Editing an antibody against a fibronectin type-III domain

The target was a fibronectin type-III domain-containing protein from Bacilli, or possibly one domain of it: MLKLHPNAPQKPAIPTNLTGTTTVTQANLTWDDAAGATNYSIYRDGEKVGDSAIASYKDTNLTADTEYSYQVTATNESGESDKSTELKLKTSAGSGK

The starting binder was an antibody Fv: VH: QVQLQQSGAELARPGASVKLSCKASGYDFTFSLIQWLKQRPGQGLEWIGAIYPGNGRTKFTQKFKDKATLTADKSSTTAYMQLSSLASEDSAVYYCARSEGNTASIAYWGQGTTLTVSS VL: QAVVTQESALTTSPGETVTLTCRSSTGAKITDNGVNWVQEKPDHLFTGLIGGNNKRFPGVPARFSGSLIGDKAALIITGAQTEDEAIYFCALRYTAPQVFGGGTKLTVL

Computed backbone of the complex, before any changes:
Amino acid sequence: MLKLHPNAPQKPAIPTNLTGTTTVTQANLTWDDAAGATNYSIYRDGEKVGDSAIASYKDTNLTADTEYSYQVTATNESGESDKSTELKLKTSAGSGK
Amino acid sequence: QVQLQQSGAELARPGASVKLSCKASGYDFTFSLIQWLKQRPGQGLEWIGAIYPGNGRTKFTQKFKDKATLTADKSSTTAYMQLSSLASEDSAVYYCARSEGNTASIAYWGQGTTLTVSS
Amino acid sequence: QAVVTQESALTTSPGETVTLTCRSSTGAKITDNGVNWVQEKPDHLFTGLIGGNNKRFPGVPARFSGSLIGDKAALIITGAQTEDEAIYFCALRYTAPQVFGGGTKLTVL
């Protein structure tokens, strides 16, 4: 074998370094770009809530003072990665009452 | 219902750079991805890349990663694409588009900017 | 490099149902939520119709629907109207976040 075979298409790498910030009703997520990804799926409390073509996502319409658990997968033509490690975020309390 | 307004036609020489603009209105500019697409006559559409205006993060198709630079200005709600080292194959109509909601869809399109690169 | 394949042209009549199809030339399965359908009218007027395989964007007429059929995506226009004469592109999530077909020219006579 004188040439290396091209790599067969593989599922993307699992996204890493998922981090985020919150407001009263939003969560702003970022992670490291995953090798081989052409899209990302965002899971909140185990349910898919959206997708993004880049390593960033804004979740909206969240309840104040509430903890949410996030995971992200990467996808391409060969399939979906395993879920990232879990990120727990808590939205801010609503203003003073 | 106007949401994305693109800058006017550009004429450039080989080797130059050009900066195309995409002015957003009528929604939260930081909410949705702005995606950029290229249409050459008879060649169909190609995906160039995307930017998330909320934090400036970007992604590109490999073909365009050294050709295009994407930025966004939140205060003017305007996304920009700079194309460098222009060549004849860069002559095209360029579109910006944004997603419906928080998805990777290509729902709402600008009117396009024609770039002509000629010697 | 995958090629996304669409019919180059189709002709229909007002009131008829017409189906446009879209697939990878390799026959790869279409990923979940990976299909967008876009309409182009003169002059370079692009409008998104369907995202996530089958989700109509706000304001898109109900006669447009999306479906998956085997290894193909389909755009179905139920009761075509003369204003539906346009070029229709699909985009599949494949080797890039959007890989476009060559477009289908729909003529409504």
């Amino acid at each position: 074998m004188l040439k290396l075979h091209p790599n067969a298409p593989q599922k993307p790498a699992i996204p890493t370094n998922l981090t985020g910030t919150t407001t009263v009703t939003q969560a702003n997520l970022t992670w490291d770009d995953a090798a081989g990804a052409t899209n990302y799926s965002i899971y909140r409390d185990g349910e898919k809530v959206g997708d993004s073509a880049i390593a960033s996502y804004k979740d909206t319409n969240l309840t104040a003072d509430t903890e949410y658990s996030y995971q992200v997968t990467a996808t391409n033509e060969s399939g979906e990665s395993d879920k990232s490690t879990e990120l727990k975020l808590k939205t801010s309390a609503g203003s003073g009452k | 219902q106007v949401q994305l307004q693109q800058s006017g036609a550009e004429l450039a020489r080989p080797g130059a750079s050009v900066k195309l603009s995409c002015k957003a209105s009528g929604y939260d500019f930081t909410f949705s991805l702005i995606q950029w697409l290229k249409q050459r006559p008879g060649q169909g559409l190609e995906w160039i890349g995307a930017i998330y205006p909320g934090n400036g993060r970007t992604k590109f198709t490999q073909k365009f990663k050294d050709k295009a630079t994407l930025t966004a200005d939140k205060s003017s709600t305007t996304a920009y694409m700079q194309l460098s080292s222009l060549a004849s194959e860069d002559s095209a109509v360029y579109y910006c588009a944004r997603s419906e909601g928080n998805t990777a869809s290509i729902a709402y399109w600008g009117q396009g900017t024609t770039l002509t690169v000629s010697s | 490099q995958a090629v996304v394949t669409q019919e180059s042209a189709l002709t229909t009549s007002p009131g008829e149902t017409v189906t446009l199809t879209c697939r990878s030339s390799t026959g790869a399965k279409i990923t979940d939520n990976g299909v967008n359908w876009v309409q182009e009218k003169p002059d370079h007027l692009f409008t998104g119709l369907i995202g996530g395989n089958n989700k109509r964007f706000p304001g898109v007429p109900a006669r447009f629907s999306g479906s998956l059929i085997g290894d193909k995506a389909a755009l179905i226009i139920t009761g075509a109207q003369t204003e539906d004469e346009a070029i229709y592109f699909c985009a599949l999530r494949y080797t890039a976040p959007q890989v476009f077909g060559g477009g289908t020219k729909l003529t409504v006579l």

Binder residues are marked HC (heavy chain) or LC (light chain), and unmarked residues belong to the target. Numbering runs sequentially along each chain, without an antibody scheme. All structures and binding outcomes here were computed, and none was measured.

The site spanned strand residues N28, T30, T38, N39, S41, K48, D51, S52, S56, Y57, K58 and T75, and loop residues W31, A37, A53, I54, A55 and E77. It was mostly polar, with a small hydrophobic patch at A53 to A55. The HC loops gathered around that patch, while the LC reached toward T38, D51 and E77. Each mutant was built on the running best, initially the starting design, and compared with it.

The first mutant combined HC F31R and LC A96L. HC F31, in CDR-H1, rested against T60, and LC A96, in CDR-L3, grazed T38. Carrying these edits, the binder was predicted to attach far less firmly. It could not be placed reliably on the target, so no contacts showed whether the added charge or the added bulk was responsible.

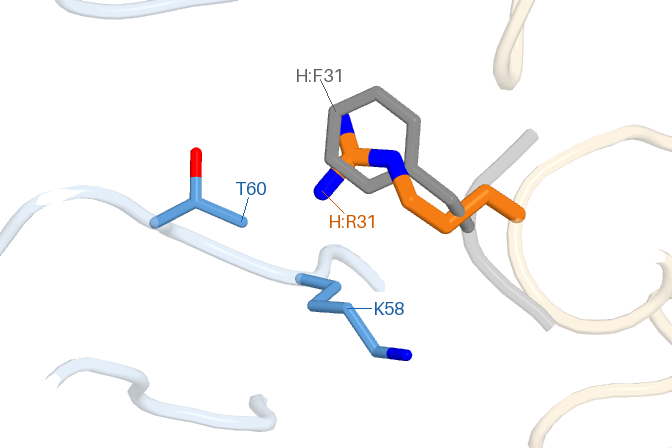
HC F31R near K58 and T60, with the old side chain gray, the new one orange and target residues blue. Throughout, dashed lines are the polar contacts of just the one model drawn; the discussion ignores those that don't recur across predictions.

Next came HC I51F and HC Y52F, in CDR-H2, with LC P97L. HC I51 brushed I54, HC Y52 lay against I54 and S56, and LC P97 sat against T38 and A53. My guess from the modelling was that these edits greatly weakened binding. No dependable complex emerged. Crowding near the hydrophobic patch was possible, but the edits could not be judged separately.

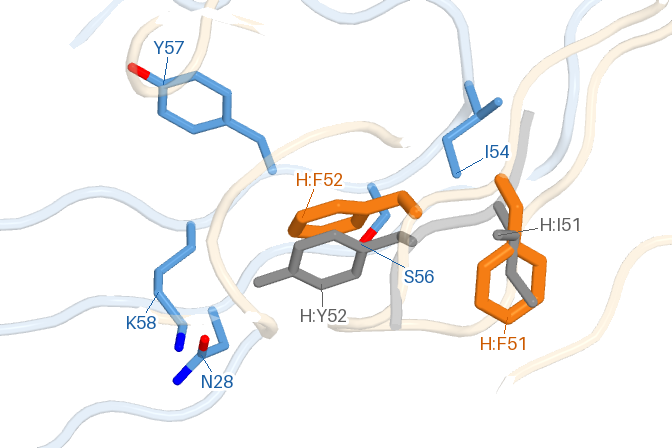
HC Y52F and HC I51F, overlaid on the earlier pose near I54, S56 and K58.

The third mutant carried HC R57F, HC A104N and LC Y94N. HC R57 touched T30 and hydrogen-bonded to the W31 backbone. HC A104 touched S52 and A53, and its backbone bonded to D51. LC Y94 leaned on E77, and its backbone bonded to T38. Predicted binding after these edits was sharply reduced. The binder's position was uncertain, leaving the cause open.

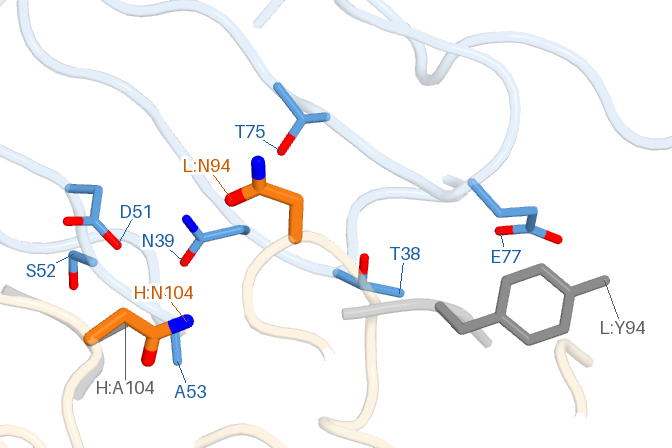
LC Y94N and HC A104N, overlaid on the earlier pose near T38, D51, A53 and E77.

LC P97W alone replaced the CDR-L3 proline that sat against T38 and A53. With it, the binder was expected to hold far less firmly. Again there was no trustworthy pose. Tryptophan, like the earlier leucine, is larger than proline and lacks its backbone constraint, so this position may need compactness, rigidity or both.

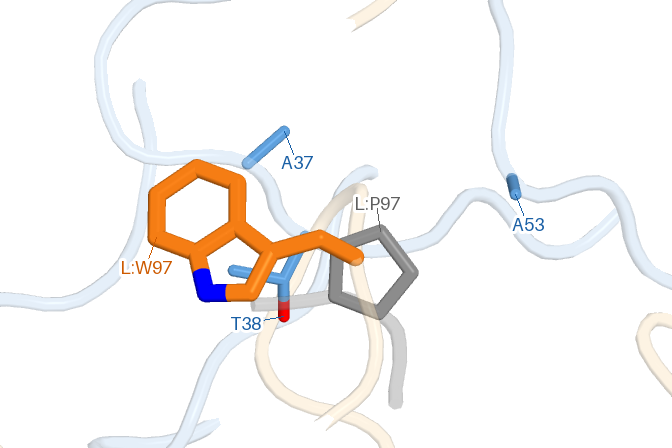
LC P97W, overlaid on the earlier pose beside A37, T38 and A53.

The fifth mutant joined HC R57S, HC T103H and LC Y94W. HC R57 reached T30 and the W31 backbone, HC T103 skimmed D51, and LC Y94 met T38 and E77. My reading of the prediction was that binding weakened greatly. The histidine and tryptophan kept their predecessors' contacts, but the serine only brushed I54. LC A96 settled against T38, while HC A104 left A53. Serine was probably too short to do the arginine's work, though that edit was not isolated.

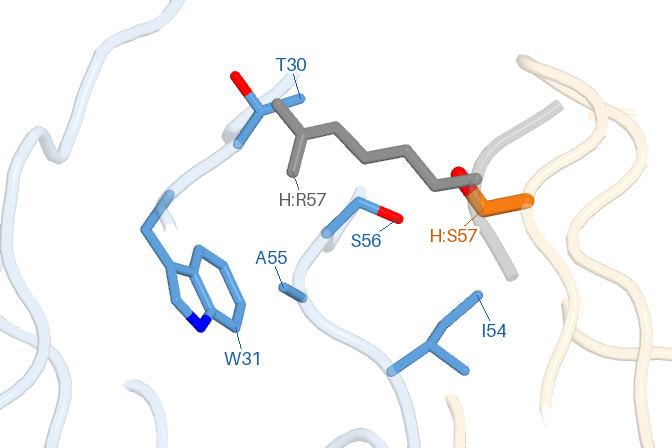
HC R57S with T30, W31, I54, A55 and S56.

HC A104L changed the CDR-H3 alanine that touched S52 and A53 and bonded through its backbone to D51. Computed binding after this edit was improved, and the mutant became the running best. The leucine kept only the A53 contact, but nearby HC N102 left Y57, settled against S52 and hydrogen-bonded to the backbones of A53 and S56. A larger nonpolar side chain plausibly suited the patch and reseated the loop.

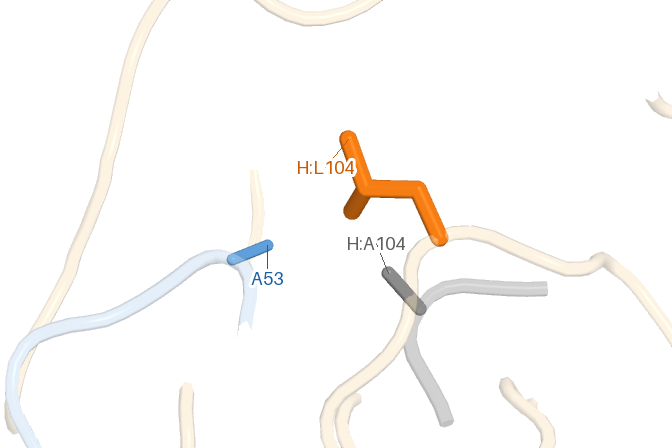
HC A104L beside A53, with the old binder overlaid on the new pose.

With HC A104L carried forward, the seventh mutant added LC T26V and LC Y94N. LC T26, in CDR-L1, now hydrogen-bonded to E77, and LC Y94 lay against the same glutamate. Carrying this pair, the binder was predicted to attach much less firmly. No reliable pose was found. Removing both the threonine hydroxyl and the aromatic ring may have loosened the hold around E77.

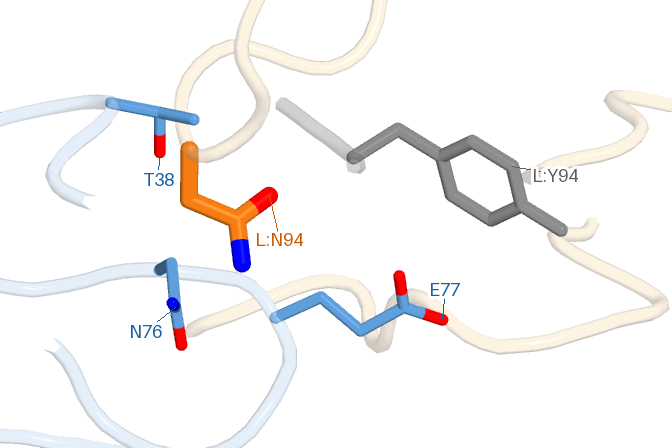
LC Y94N, overlaid on the earlier pose near T38, N76 and E77.

HC Y52F and LC T26L altered the tyrosine lying on I54 and S56 and the threonine bonded to E77. My guess from the computation was that they weakened binding. The phenylalanine kept I54 but lost S56, and the leucine found no lasting partner, although HC F31 gained contact with K58. Each edit removed a hydroxyl beside polar target surface, and either loss could have mattered.

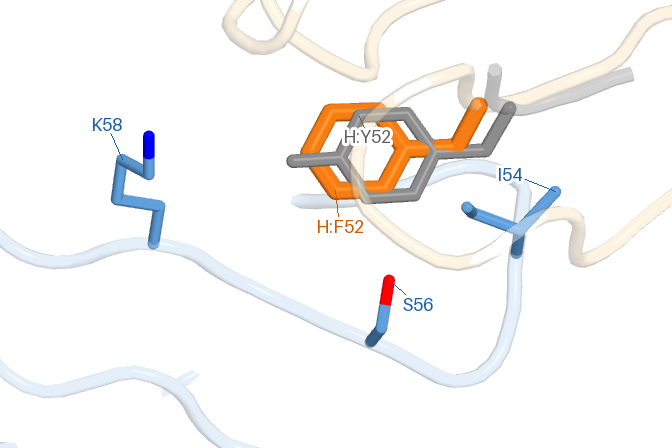
HC Y52F with I54, S56 and K58.

The ninth mutant paired HC Y52R with LC R93A. The tyrosine covered I54 and S56, while LC R93 at this stage only grazed T38 and N39. Modelled binding after these edits was reduced. HC R52 hydrogen-bonded to S56 but left I54, and LC A93 made no stable contact. Fresh packing appeared at K58, T30 and S56, yet HC R57 lost a bond to the A55 backbone, and HC N102 lost its S52 packing and A53 bond. The grip on the hydrophobic patch seemed to suffer, though neither edit could be singled out.

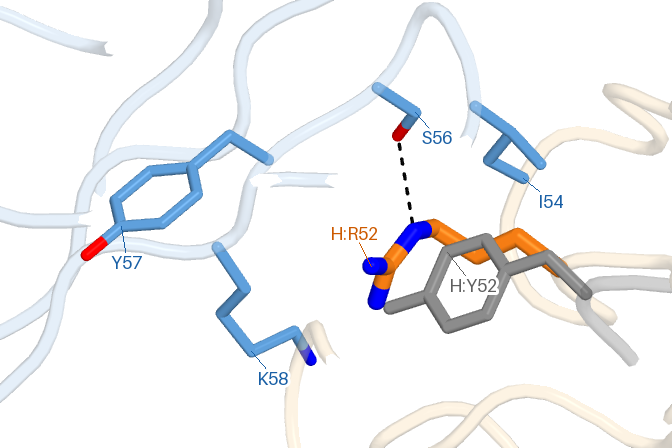
HC Y52R with I54, S56, Y57 and K58.

HC T58K, HC N102T and LC T95S followed. HC T58 had no persistent contact, HC N102 bonded to S52 and the backbones of A53 and S56, and LC T95 brushed T38 and E77. With these edits, the binder was expected to attach more firmly, and all three entered the running best. HC T102 preserved those hydrogen bonds and added packing against I54. HC K58 stayed unengaged and LC S95 skimmed E77, while HC F31 met K58 and HC R57 met A55. Threonine offers both a hydroxyl and a methyl group, a plausible match for this mixed surface, but its contribution was not isolated.

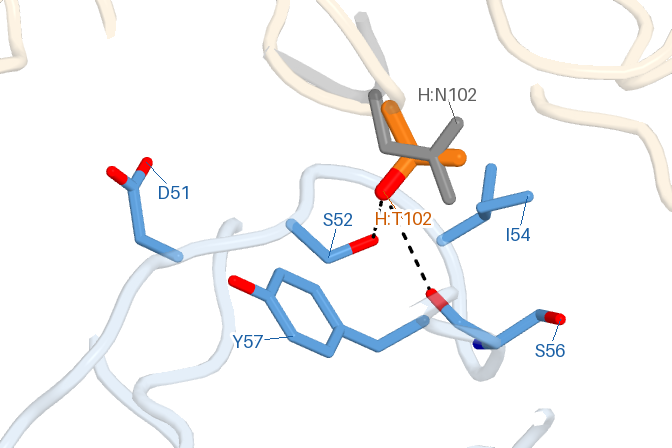
HC N102T with D51, S52, I54, S56 and Y57.

The eleventh mutant introduced HC G54F and LC Y94R. The glycine, in CDR-H2, had no regular partner, and the tyrosine leaned on E77. My reading of the prediction was that the pair strengthened binding, so both joined the running best. HC F54 rested on N28. LC R94 formed a salt bridge with D51, hydrogen-bonded to S41 and T75, lay along N39 and bonded through its backbone to T38. LC A96 also gained a backbone-to-backbone bond with T38. Arginine's long, charged side chain appeared to suit these polar strands despite the positive K48 nearby, though the new phenylalanine may have contributed too.

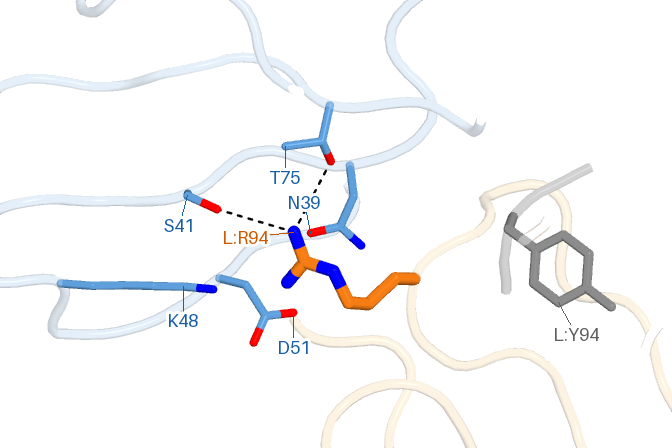
LC Y94R among N39, S41, K48, D51 and T75, with the old binder overlaid on the new pose.

HC F31Y added a hydroxyl to the ring resting on K58. Predicted binding after this edit was essentially unchanged, and the running best stood. The tyrosine kept that contact, suggesting that the ring did the work. LC R94 gained a hydrogen bond to N39 without evident benefit.

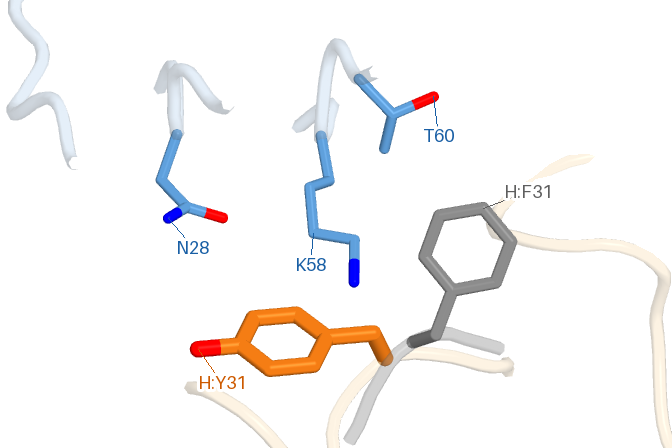
HC F31Y with N28, K58 and T60.

LC A28K replaced a CDR-L1 alanine that just reached E77. Carrying it, the binder was predicted to attach about as firmly, and the edit was not kept. The lysine lay against E77 and hydrogen-bonded to its backbone. The cost of ordering and partly dehydrating a flexible side chain may have cancelled the gain.

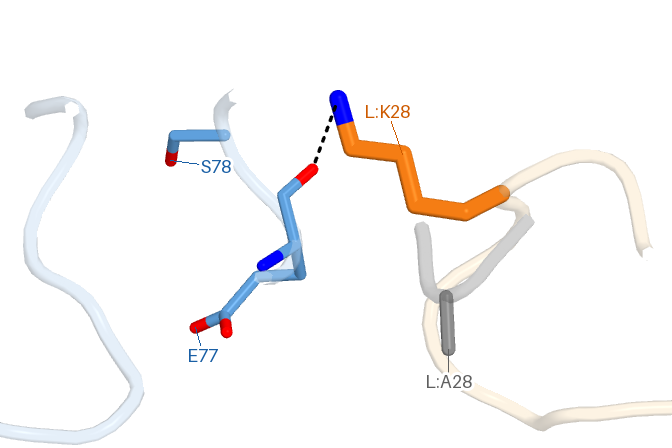
LC A28K with E77 and S78.

LC N33P and LC A96P came together. LC N33 brushed K48 and D51, and LC A96 shared its backbone bond with T38. My guess from the modelling was that the prolines weakened binding. LC P33 pressed against D51, but LC P96 only grazed T38 and A53. LC R94 lost its D51 salt bridge and its closeness to K48. Proline lacks a backbone NH and restricts loop shape, which could explain the lost bonds, although either edit might have shifted the arginine.

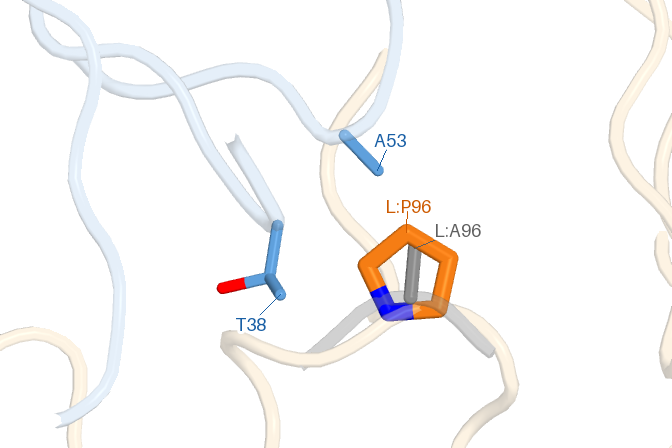
LC A96P with T38 and A53.

HC F31H replaced the phenylalanine on K58 with a smaller, more polar ring. Computed binding after this edit was about the same, and the running best stayed. Histidine also rested on K58, so the position seemed to accept several aromatic rings.

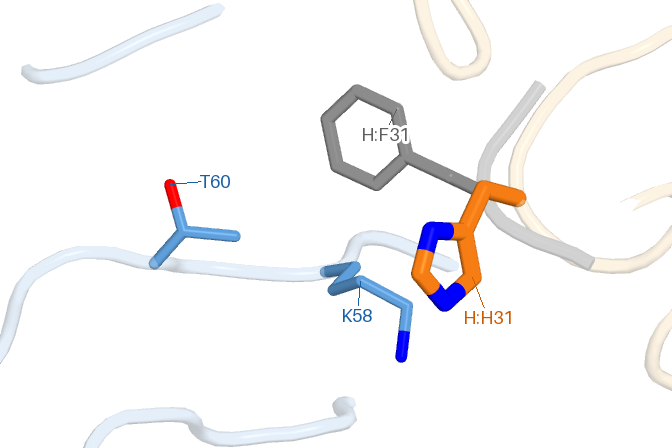
HC F31H with K58 and T60.

The overall best design carried HC G54F, HC T58K, HC N102T, HC A104L, LC Y94R and LC T95S. It was predicted to bind far better than the start, with a confidently modelled interface.

Its sequence was: VH: QVQLQQSGAELARPGASVKLSCKASGYDFTFSLIQWLKQRPGQGLEWIGAIYPFNGRKKFTQKFKDKATLTADKSSTTAYMQLSSLASEDSAVYYCARSEGTTLSIAYWGQGTTLTVSS VL: QAVVTQESALTTSPGETVTLTCRSSTGAKITDNGVNWVQEKPDHLFTGLIGGNNKRFPGVPARFSGSLIGDKAALIITGAQTEDEAIYFCALRRSAPQVFGGGTKLTVL

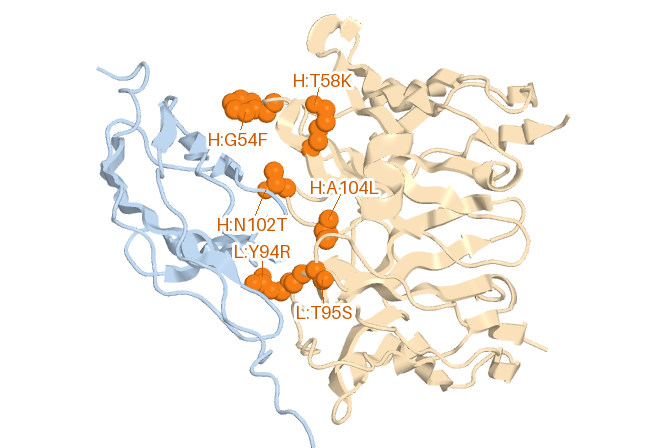
The whole final complex, with the target pale blue, the binder pale orange and side chains that differ from the start as orange spheres.

The predictions favored covering the hydrophobic patch and securing it with hydrogen bonds. That meant leucine at HC 104 against A53, HC L33 and HC Y52 against I54, and a small polar residue, threonine in the best design, at HC 102 bonding to S52 and the neighboring backbone. HC N55 bonded to S56, and the long HC R57 reached the W31 and A55 backbones. Aromatic rings suited HC 31 on K58 and, less certainly, HC 54 on N28.

On the polar strands, the favored design placed arginines at LC 93 and LC 94 against D51, with HC T103 alongside, and kept the LC A96 backbone bonded to T38. The clearest thing to avoid was tryptophan in place of LC P97. Combined edits also cautioned against replacing HC Y52 or HC R57, nonpolar residues at LC 26, asparagine at LC 94, and leucine or proline at LC 96.